Side-chain substitutions in a minibinder against a bacterial S23 ribosomal protein

The target was a bacterial S23 ribosomal protein, or possibly one domain of it. Its site was largely helical and drew on the N-terminus, a middle segment and a later helix with its adjoining loop. All structures and binding effects were predictions from computer-generated interfaces, and none was measured.

Target sequence: MSYKKLEIWTLARELSIKVHKMTMTELPAFELYEEGSQIRRSSKSTRSLIVEGYGRREYKQDFIRFLINALASNDESIDHLETLWETQSLKSRKSYDELLQLANHLGMKLNRFIEVVKVKHNQLKEPEQEYFTNIPAIQDQGSSIDQGSSIPDQVSNNKNRESKEYKSEI

Starting 70-residue binder: MSRSLNIAELDSDEATAFAWALQDQFGIDENLSIDAILSQLRSAIREHFPGVSDDDIERFLSKYRDFLED

Here is the predicted structure of the unmutated complex.
């Protein structure tokens, strides 16, 4: 059993290697010590934070904390990559698109992984139950029909707090 | 918005993450054999989530077995 079997690690490893190569071969020389240095640091941090989180996996809150930090470092890499594109330091559309897609994919998987680690077992989705509804008389035999084939609504403590948008508050 | 977790729809990473959470929750010793770990996970899921189908449990356990095996 090893962290190397986690896809989030495999993606972070791939991103770190491709970012490193991009910063050494596809940027103006000054970027080696500027934005290129920053994206190398953040992408390698994502990778190392996943490894450290794995090492602490038996302590759920520590595991989650390291995964959140890995996600934050991945977001930094995305911002650095966009900066390199927007300043024209990175001119290869192919490299930009490939790295952005990889970083976005990693971010989505990290988010989902964190969500699953946070779930308590009492929050598992239960199979839907169907009941027969009694048409005119009330019967203690439970001859009721209920067509609850919809996904049951779980009691949620934060349903409205989950919708957040950064586009504009006004 | 979060939805309830559907054990049958977990991918390989998610199944592994959830299995670790369950092992911690139910005190399942990680040093047991793979078969023993999966047997204890199966029993714990059946006991605490009786609405989850056996087919869904086995799909979940199969993904975790793939991670645990070499």
């Amino acid at each position: 059993m090893s962290y190397k079997k986690l896809e989030i690690w495999t993606l972070a490893r791939e991103l770190s290697i491709k970012v490193h190569k991009m910063t050494m071969t596809e940027l103006p020389a000054f970027e080696l010590y500027e934005e290129g240095s920053q994206i190398r640091r953040s992408s390698k941090s994502t990778r190392s934070l996943i490894v450290e989180g794995y090492g602490r996996r038996e302590y759920k809150q520590d595991f989650i904390r390291f995964l959140i930090n890995a996600l934050a470092s991945n977001d930094e890499s995305i911002d650095h990559l966009e900066t390199l594109w927007e300043t024209q330091s990175l001119k290869s559309r192919k490299s930009y698109d490939e790295l952005l897609q990889l970083a976005n994919h990693l971010g989505m998987k990290l988010n989902r992984f964190i969500e699953v680690v946070k779930v308590k077992h009492n929050q598992l989705k239960e199979p839907e139950q169907e009941y027969f509804t009694n048409i005119p008389a009330i019967q203690d035999q439970g001859s009721s029909i209920d067509q609850g084939s919809s996904i049951p609504d779980q009691v949620s403590n934060n349903k409205n707090r989950e919708s957040k948008e950064y586009k504009s508050e006004i | 918005m979060s939805r309830s977790l559907n054990i049958a729809e977990l991918d390989s990473d998610e199944a592994t993450a959830f299995a670790w959470a369950l092992q911690d929750q139910f005190g399942i010793d990680e040093n047991l054999s793979i078969d023993a770990i999966l047997s204890q996970l199966r029993s714990a899921i059946r006991e605490h989530f009786p609405g989850v189908s056996d087919d869904d449990i086995e799909r979940f356990l199969s993904k975790y077995r793939d991670f645990l095996e070499d």

In the starting model, the binder's first helix ran along the site, with Trp20 against target Leu6, Tyr54, Arg57 and Phe63. The binder's third helix met the target's N-terminus. Each variant was made from the best design so far, called the template, and compared with it. Substitutions always refer to the binder and were carried forward only where stated.

Binding was evaluated for Phe49Tyr, which was predicted neither to help nor to hurt. This loop residue lay against target His121 and Leu124 with either ring. The added hydroxyl formed a hydrogen bond to the His121 backbone, without evident benefit.

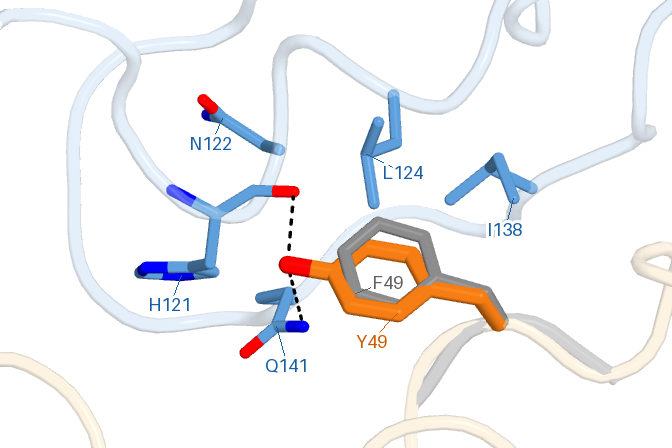
Phe49Tyr near target His121 and Leu124, with the old binder superposed on the new pose and, as in all close-ups, the old side chain gray, the new one orange and target residues blue. In every panel, a dashed line is a polar contact in that particular model; the text follows the consensus of the predictions, so the two can differ.

Predicted affinity following Leu5Ile turned out higher. Both side chains touched target Val119 from the binder's N-terminal loop, but a backbone hydrogen bond to target Lys125 disappeared. As the binder shifted, its Phe67 reached target Tyr54 and its Glu30 lost a salt bridge to target Arg57. Isoleucine branches closer to the backbone and may have reseated the loop, although the contacts did not clearly explain the gain. This variant became the template.

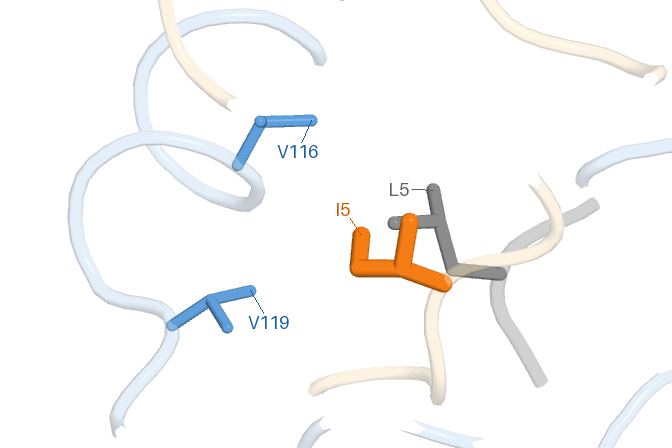
Leu5Ile beside target Val116 and Val119, with the old binder superposed on the new pose.

The binder bearing Trp20Glu and Asp56His was expected to stick far worse than the template. No reliable bound arrangement emerged. Trp20, in the first helix, had rested against target Tyr54, Arg57 and Phe63, whereas Asp56, in the third, had no stable partner. Exchanging a large ring for a carboxylate at an aromatic patch was the likelier cause, but neither substitution was tested alone.

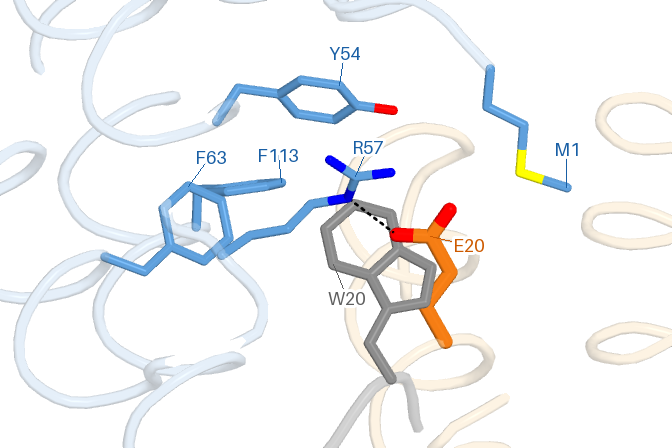
Trp20Glu with target Tyr54, Arg57, Phe63 and Phe113.

Our model estimated that Phe18Met left binding about the same. Methionine kept this first-helix position in contact with target Leu124 and also reached Val116. A flexible nonpolar chain could apparently stand in for the ring on this aliphatic surface.

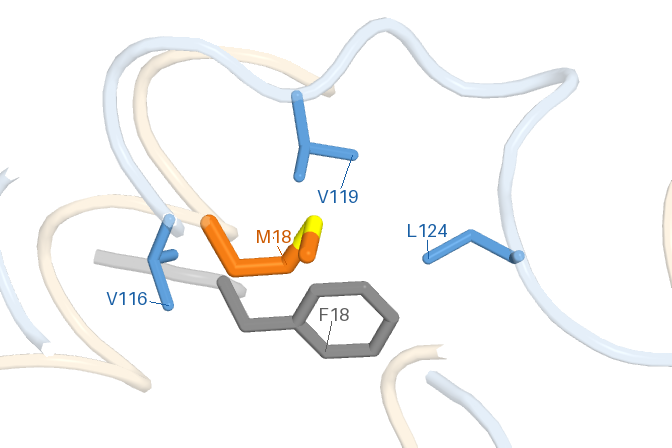
Phe18Met with target Val116, Val119 and Leu124.

Binding was evaluated for Ser4Glu with Phe67Ile, a pair predicted to hurt it greatly. In the N-terminal loop, Glu4 lost the serine's contact with target Lys125. In the third helix, Phe67 had spanned target Met1, Lys5, Leu6 and Tyr54, whereas isoleucine only grazed Met1. Binder Asp66 also lost its backbone hydrogen bond to target Lys5. Either substitution could have contributed.

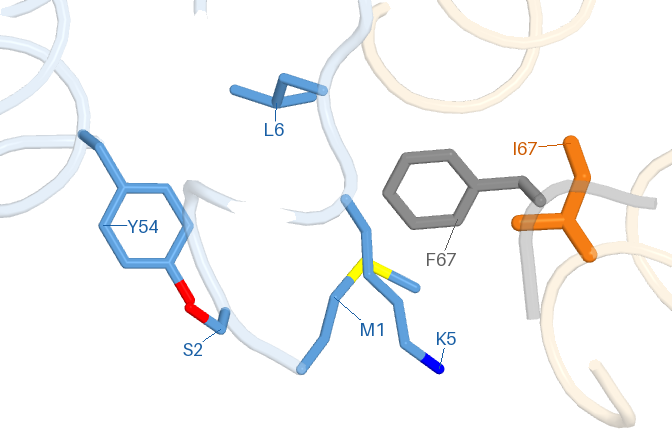
Phe67Ile with target Met1, Lys5, Leu6 and Tyr54.

Computed affinity following Ile5Phe and Glu14Ile turned out far lower. The loop's new phenylalanine met target Val116 instead of Val119. In the first helix, Ile14 added target Lys109 and Phe113 to the glutamate's neighbors, Arg112 and Val116, but offered no charge to complement the basic residues. Binder Asp13 lost its hydrogen bond to the backbone of target Ile8. Bulk at position 5 or lost charge at position 14 may have displaced the helix.

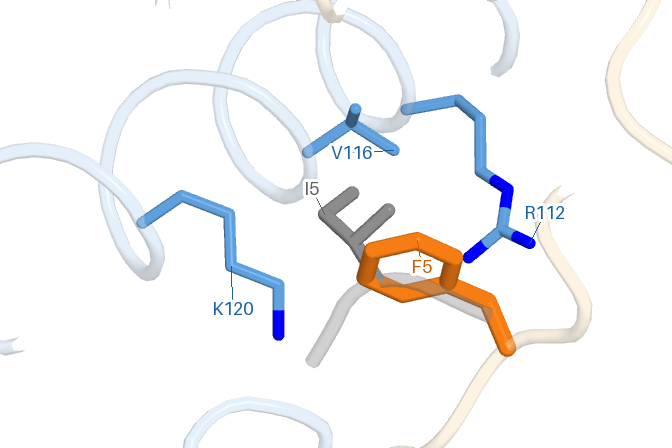
Ile5Phe with target Arg112, Val116 and Lys120, with the old binder superposed on the new pose.

The binder bearing Phe67Ile alone was predicted to stick far worse than the template. Isoleucine retained only target Met1, and the hydrogen bond from binder Asp66 to target Lys5 vanished again. New backbone bonds from binder Ile5 to target Gln123 and Lys125 did not compensate. On this template, the ring's reach appeared to matter more than hydrophobicity alone.

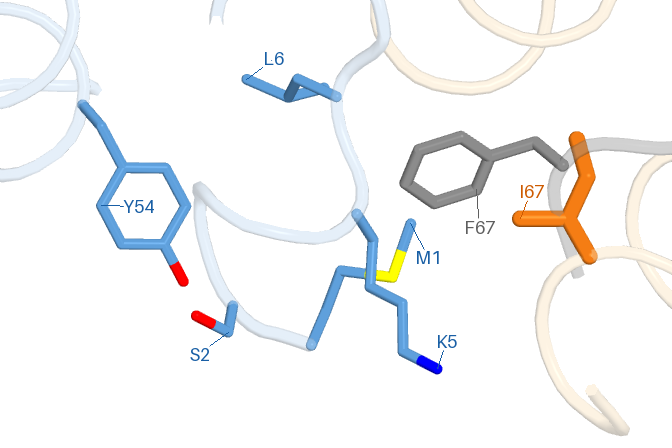
Phe67Ile with target Met1, Lys5, Leu6 and Tyr54.

Our model estimated that Phe49Tyr, now combined with Ile5, made little difference to binding. The loop residue stayed against target Leu124 and Lys125 but left Glu126. The hydroxyl again offered no apparent advantage.

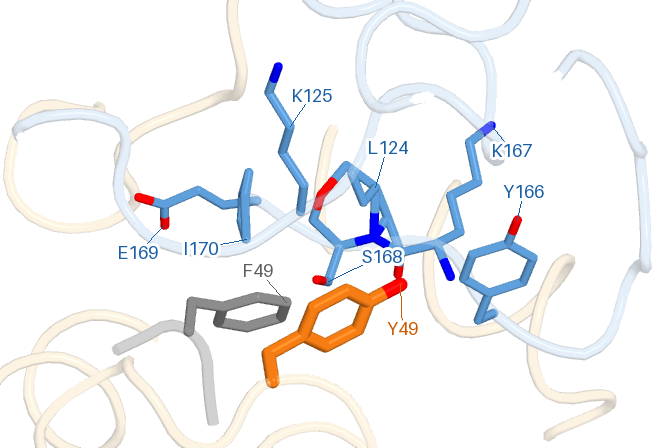
Phe49Tyr with target Leu124, Lys125 and the C-terminal residues Tyr166 to Ile170.

Binding was evaluated for Glu9Ala, which in the prediction neither helped nor hurt. Neither side chain made a lasting contact from this loop position, so the carboxylate was probably dispensable.

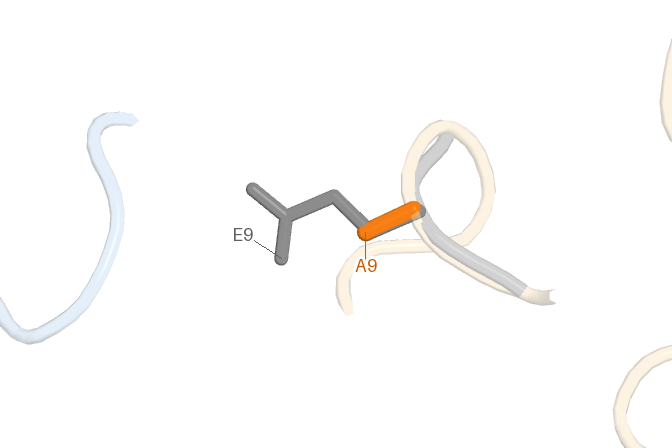
Glu9Ala, with the old binder superposed on the new pose and no target residue near enough to be drawn.

Modelled affinity following Arg3Asn was essentially unchanged. The loop arginine had only brushed target Glu115, and asparagine brushed Gln123 instead. Such marginal contacts probably contributed little.

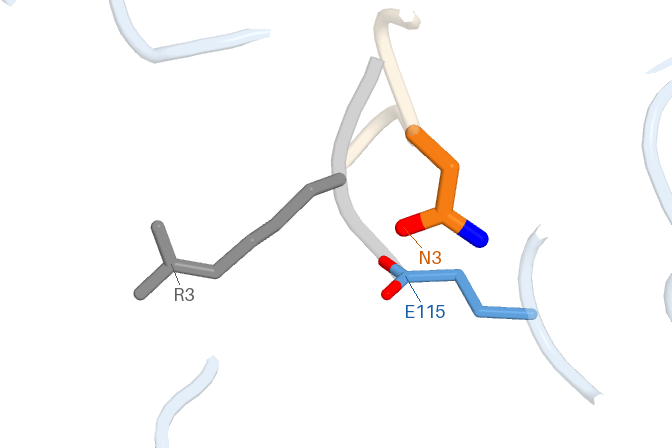
Arg3Asn near target Glu115, with the old binder superposed on the new pose.

The binder bearing Glu9Thr and Phe67Ser was expected to bind far more weakly than the template. It could not be placed on the target with confidence. Since position 9 had tolerated alanine, the likelier cause was the small, polar serine, which could hardly cover target Met1, Lys5, Leu6 and Tyr54 as the ring had.

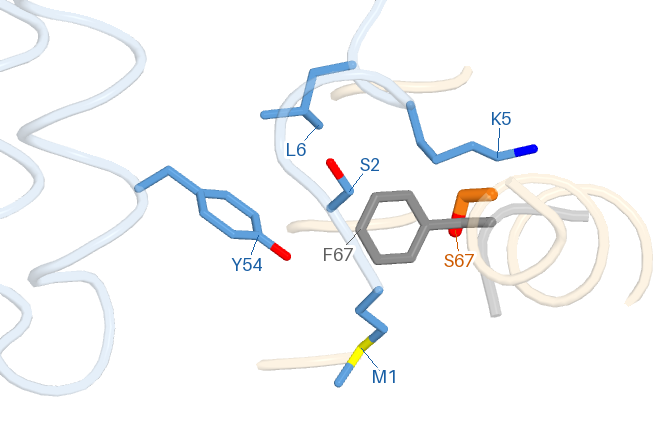
Phe67Ser with target Met1, Lys5, Leu6 and Tyr54, with the variant superposed on the earlier pose.

Our model estimated that Asp11Pro diminished binding. The aspartate, in the loop before the first helix, had formed a salt bridge with target Lys109, whereas proline found no stable partner. Nearby, binder Asp13 lost its contact with target Glu7 and its hydrogen bond to the Ile8 backbone. Both the missing charge and proline's restricted backbone may have been responsible.

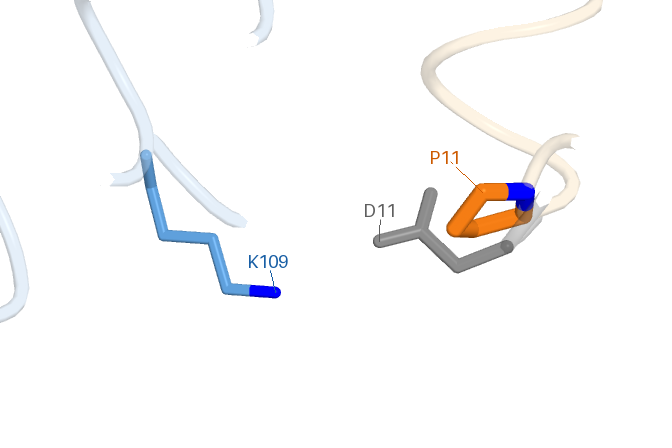
Asp11Pro with target Lys109.

Binding was evaluated for Pro50Lys with Asp70Gln, which were predicted to hurt it substantially. Loop position 50 merely traded a glancing contact with target Glu126 for one with Glu130. At the C-terminus, glutamine stayed beside target Lys5, but a backbone hydrogen bond replaced the aspartate's salt bridge, and binder Asp66 lost its bond to that lysine. Lost charge pairing and a loop loosened by removing proline were both plausible causes.

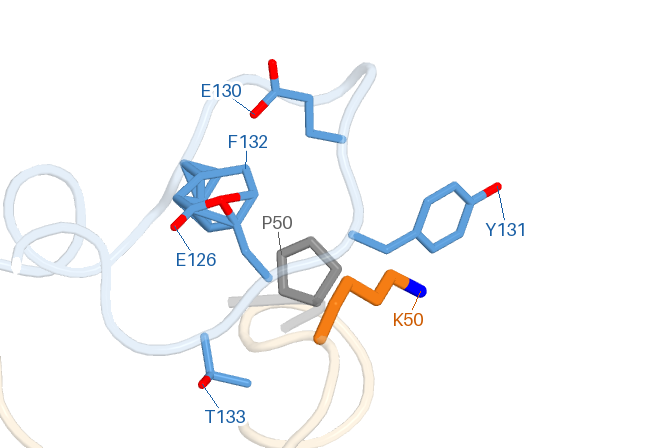
Pro50Lys with target Glu126, Glu130 and Tyr131.

Predicted affinity following Asp24Gly and Asp56Tyr turned out lower. Glycine gave up a faint contact with target His121 and may have destabilized the first helix. Tyr56 reached target Pro127, while binder Phe67 left target Tyr54 and binder Asp66 lost its bond to target Lys5. The effects of the two substitutions could not be separated.

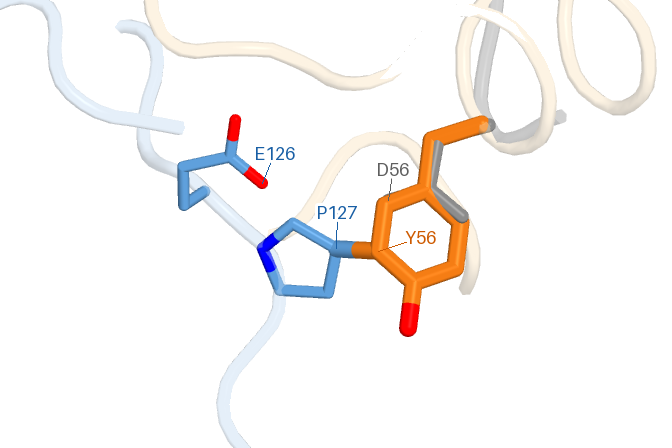
Asp56Tyr with target Glu126 and Pro127, with the old binder superposed on the new pose.

The binder bearing Asp24Tyr and Phe67Ile was predicted to stick far better than the template. Where aspartate had only skimmed target His121, Tyr24 lay against target Arg57 and Glu58 and hydrogen-bonded to Arg57. Ile67 again touched only target Met1, while binder Ile5 and Ile7 gained contact with target Leu124. Because Phe67Ile alone had been strongly unfavorable on the same template, the gain most likely came from tyrosine, whose ring and hydroxyl suit long, charged side chains. Both substitutions were carried forward.

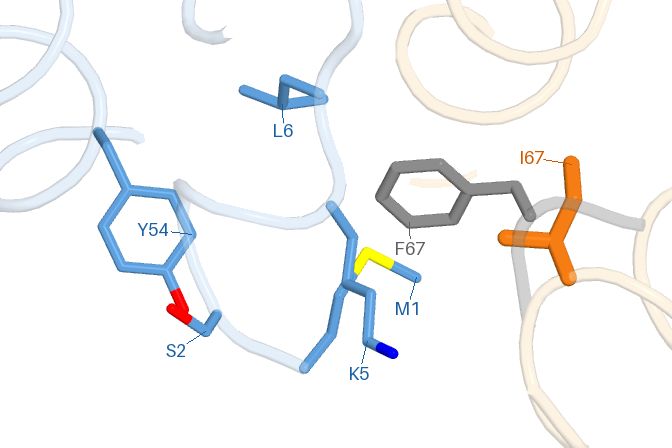
Phe67Ile with target Met1, Lys5, Leu6 and Tyr54.

Our model estimated that Gln25Glu with Ile67Phe boosted binding. In the first helix, Gln25 had lacked a steady partner, whereas glutamate met target Lys120 and His121 and hydrogen-bonded to the histidine. The restored Phe67 recovered target Lys5 and Leu6 and formed a backbone hydrogen bond to Lys5. An acid near basic residues and a broader ring could each have helped, and their shares were not resolved. This variant became the template.

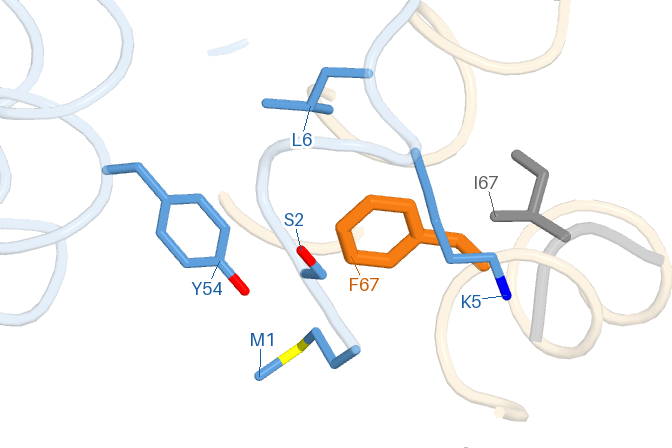
Ile67Phe with target Met1, Lys5, Leu6 and Tyr54.

Binding was evaluated for Phe18Lys with Glu30Gln, which were predicted to weaken it sharply. Lysine kept target Val116 but exchanged Leu124 for His121, bringing a charge to a surface that had accepted nonpolar methionine. In the loop after the first helix, Gln30 touched target Glu58 in place of the salt bridge to Arg57. That bridge had been lost earlier in an improved variant, which suggested, without isolating it, a larger role for the lysine.

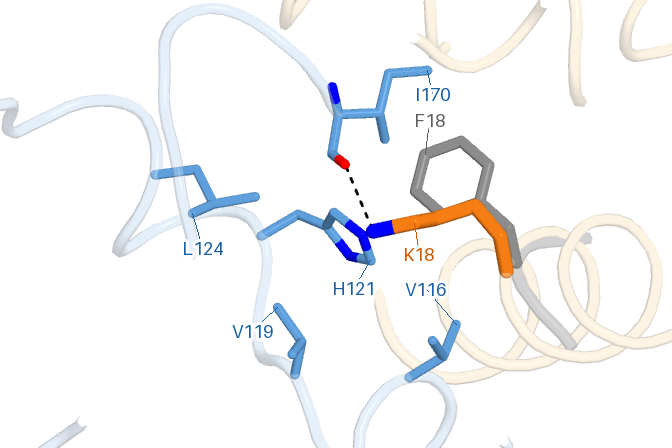
Phe18Lys with target Val116, Val119, His121 and Leu124.

Computed affinity following Arg3Ser stayed about level. Serine removed a positive charge from the vicinity of target Arg112 and only grazed Glu115 and Asn157. Any repulsion at this loop position had probably been minor.

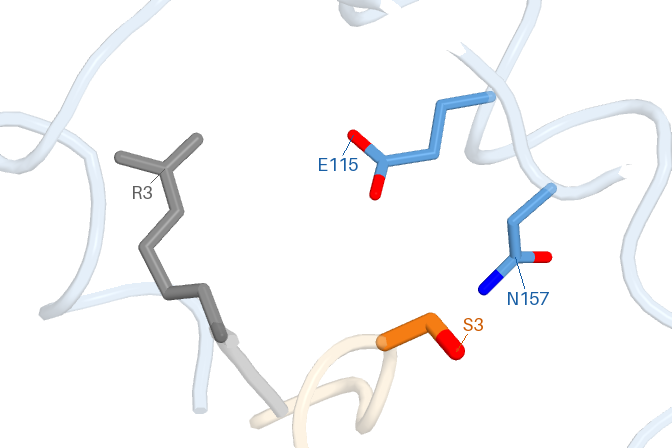
Arg3Ser near target Glu115 and Asn157, with the old binder superposed on the new pose.

The binder bearing His48Tyr was expected to stick about as well as the template. This second-helix residue moved from target His121 to Leu124 and Lys125, apparently trading one contact surface for a comparable one.

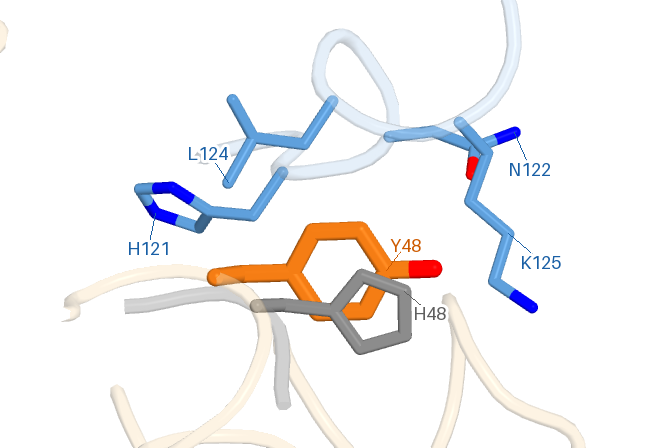
His48Tyr with target His121, Leu124 and Lys125.

The best design overall was the Gln25Glu and Ile67Phe variant, which differed from the start by Leu5Ile, Asp24Tyr and Gln25Glu. Its predicted binding was far better than that of the starting binder, and its interface was modelled with confidence.

Final sequence: MSRSINIAELDSDEATAFAWALQYEFGIDENLSIDAILSQLRSAIREHFPGVSDDDIERFLSKYRDFLED

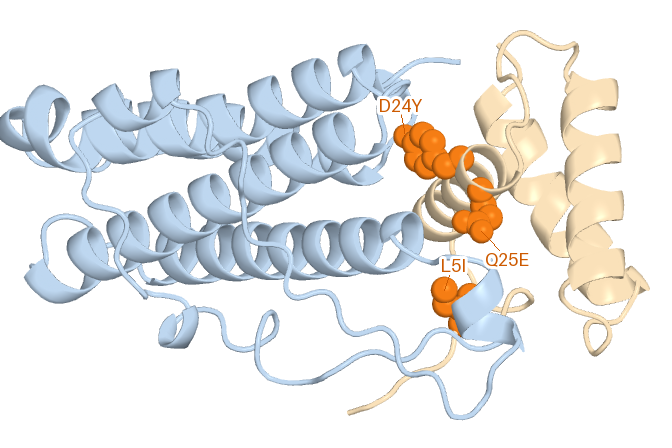
The final complex, with the target pale blue, the binder pale orange and the side chains that differ from the start as orange spheres.

Taken together, the predictions favored large aromatic residues at three binder positions: Trp20 against target Tyr54, Arg57, Phe63 and Phe113, Tyr24 against target Arg57 and Lys60, and Phe67 against target Met1, Lys5 and Leu6. The target surface formed by Val116, Val119 and Leu124 suited nonpolar partners, with isoleucine at binder position 5 and phenylalanine or methionine at 18. Acidic residues faced the target's basic ones, with Asp11 at Lys109, Glu14 at Arg112, Glu25 at Lys120 and His121, and Glu30 at Arg57, although only Asp11 was varied alone. Binder positions 3 and 9 were tolerant, and 48 and 49 accepted tyrosine. The predictions argued against proline at 11 and against shrinking Phe67, a loss offset only alongside Tyr24. With less certainty, since these came from paired substitutions, they also argued against charge at 18 or 20, a bulky ring at 5, glycine at 24 and removing the acid at 14 or 70.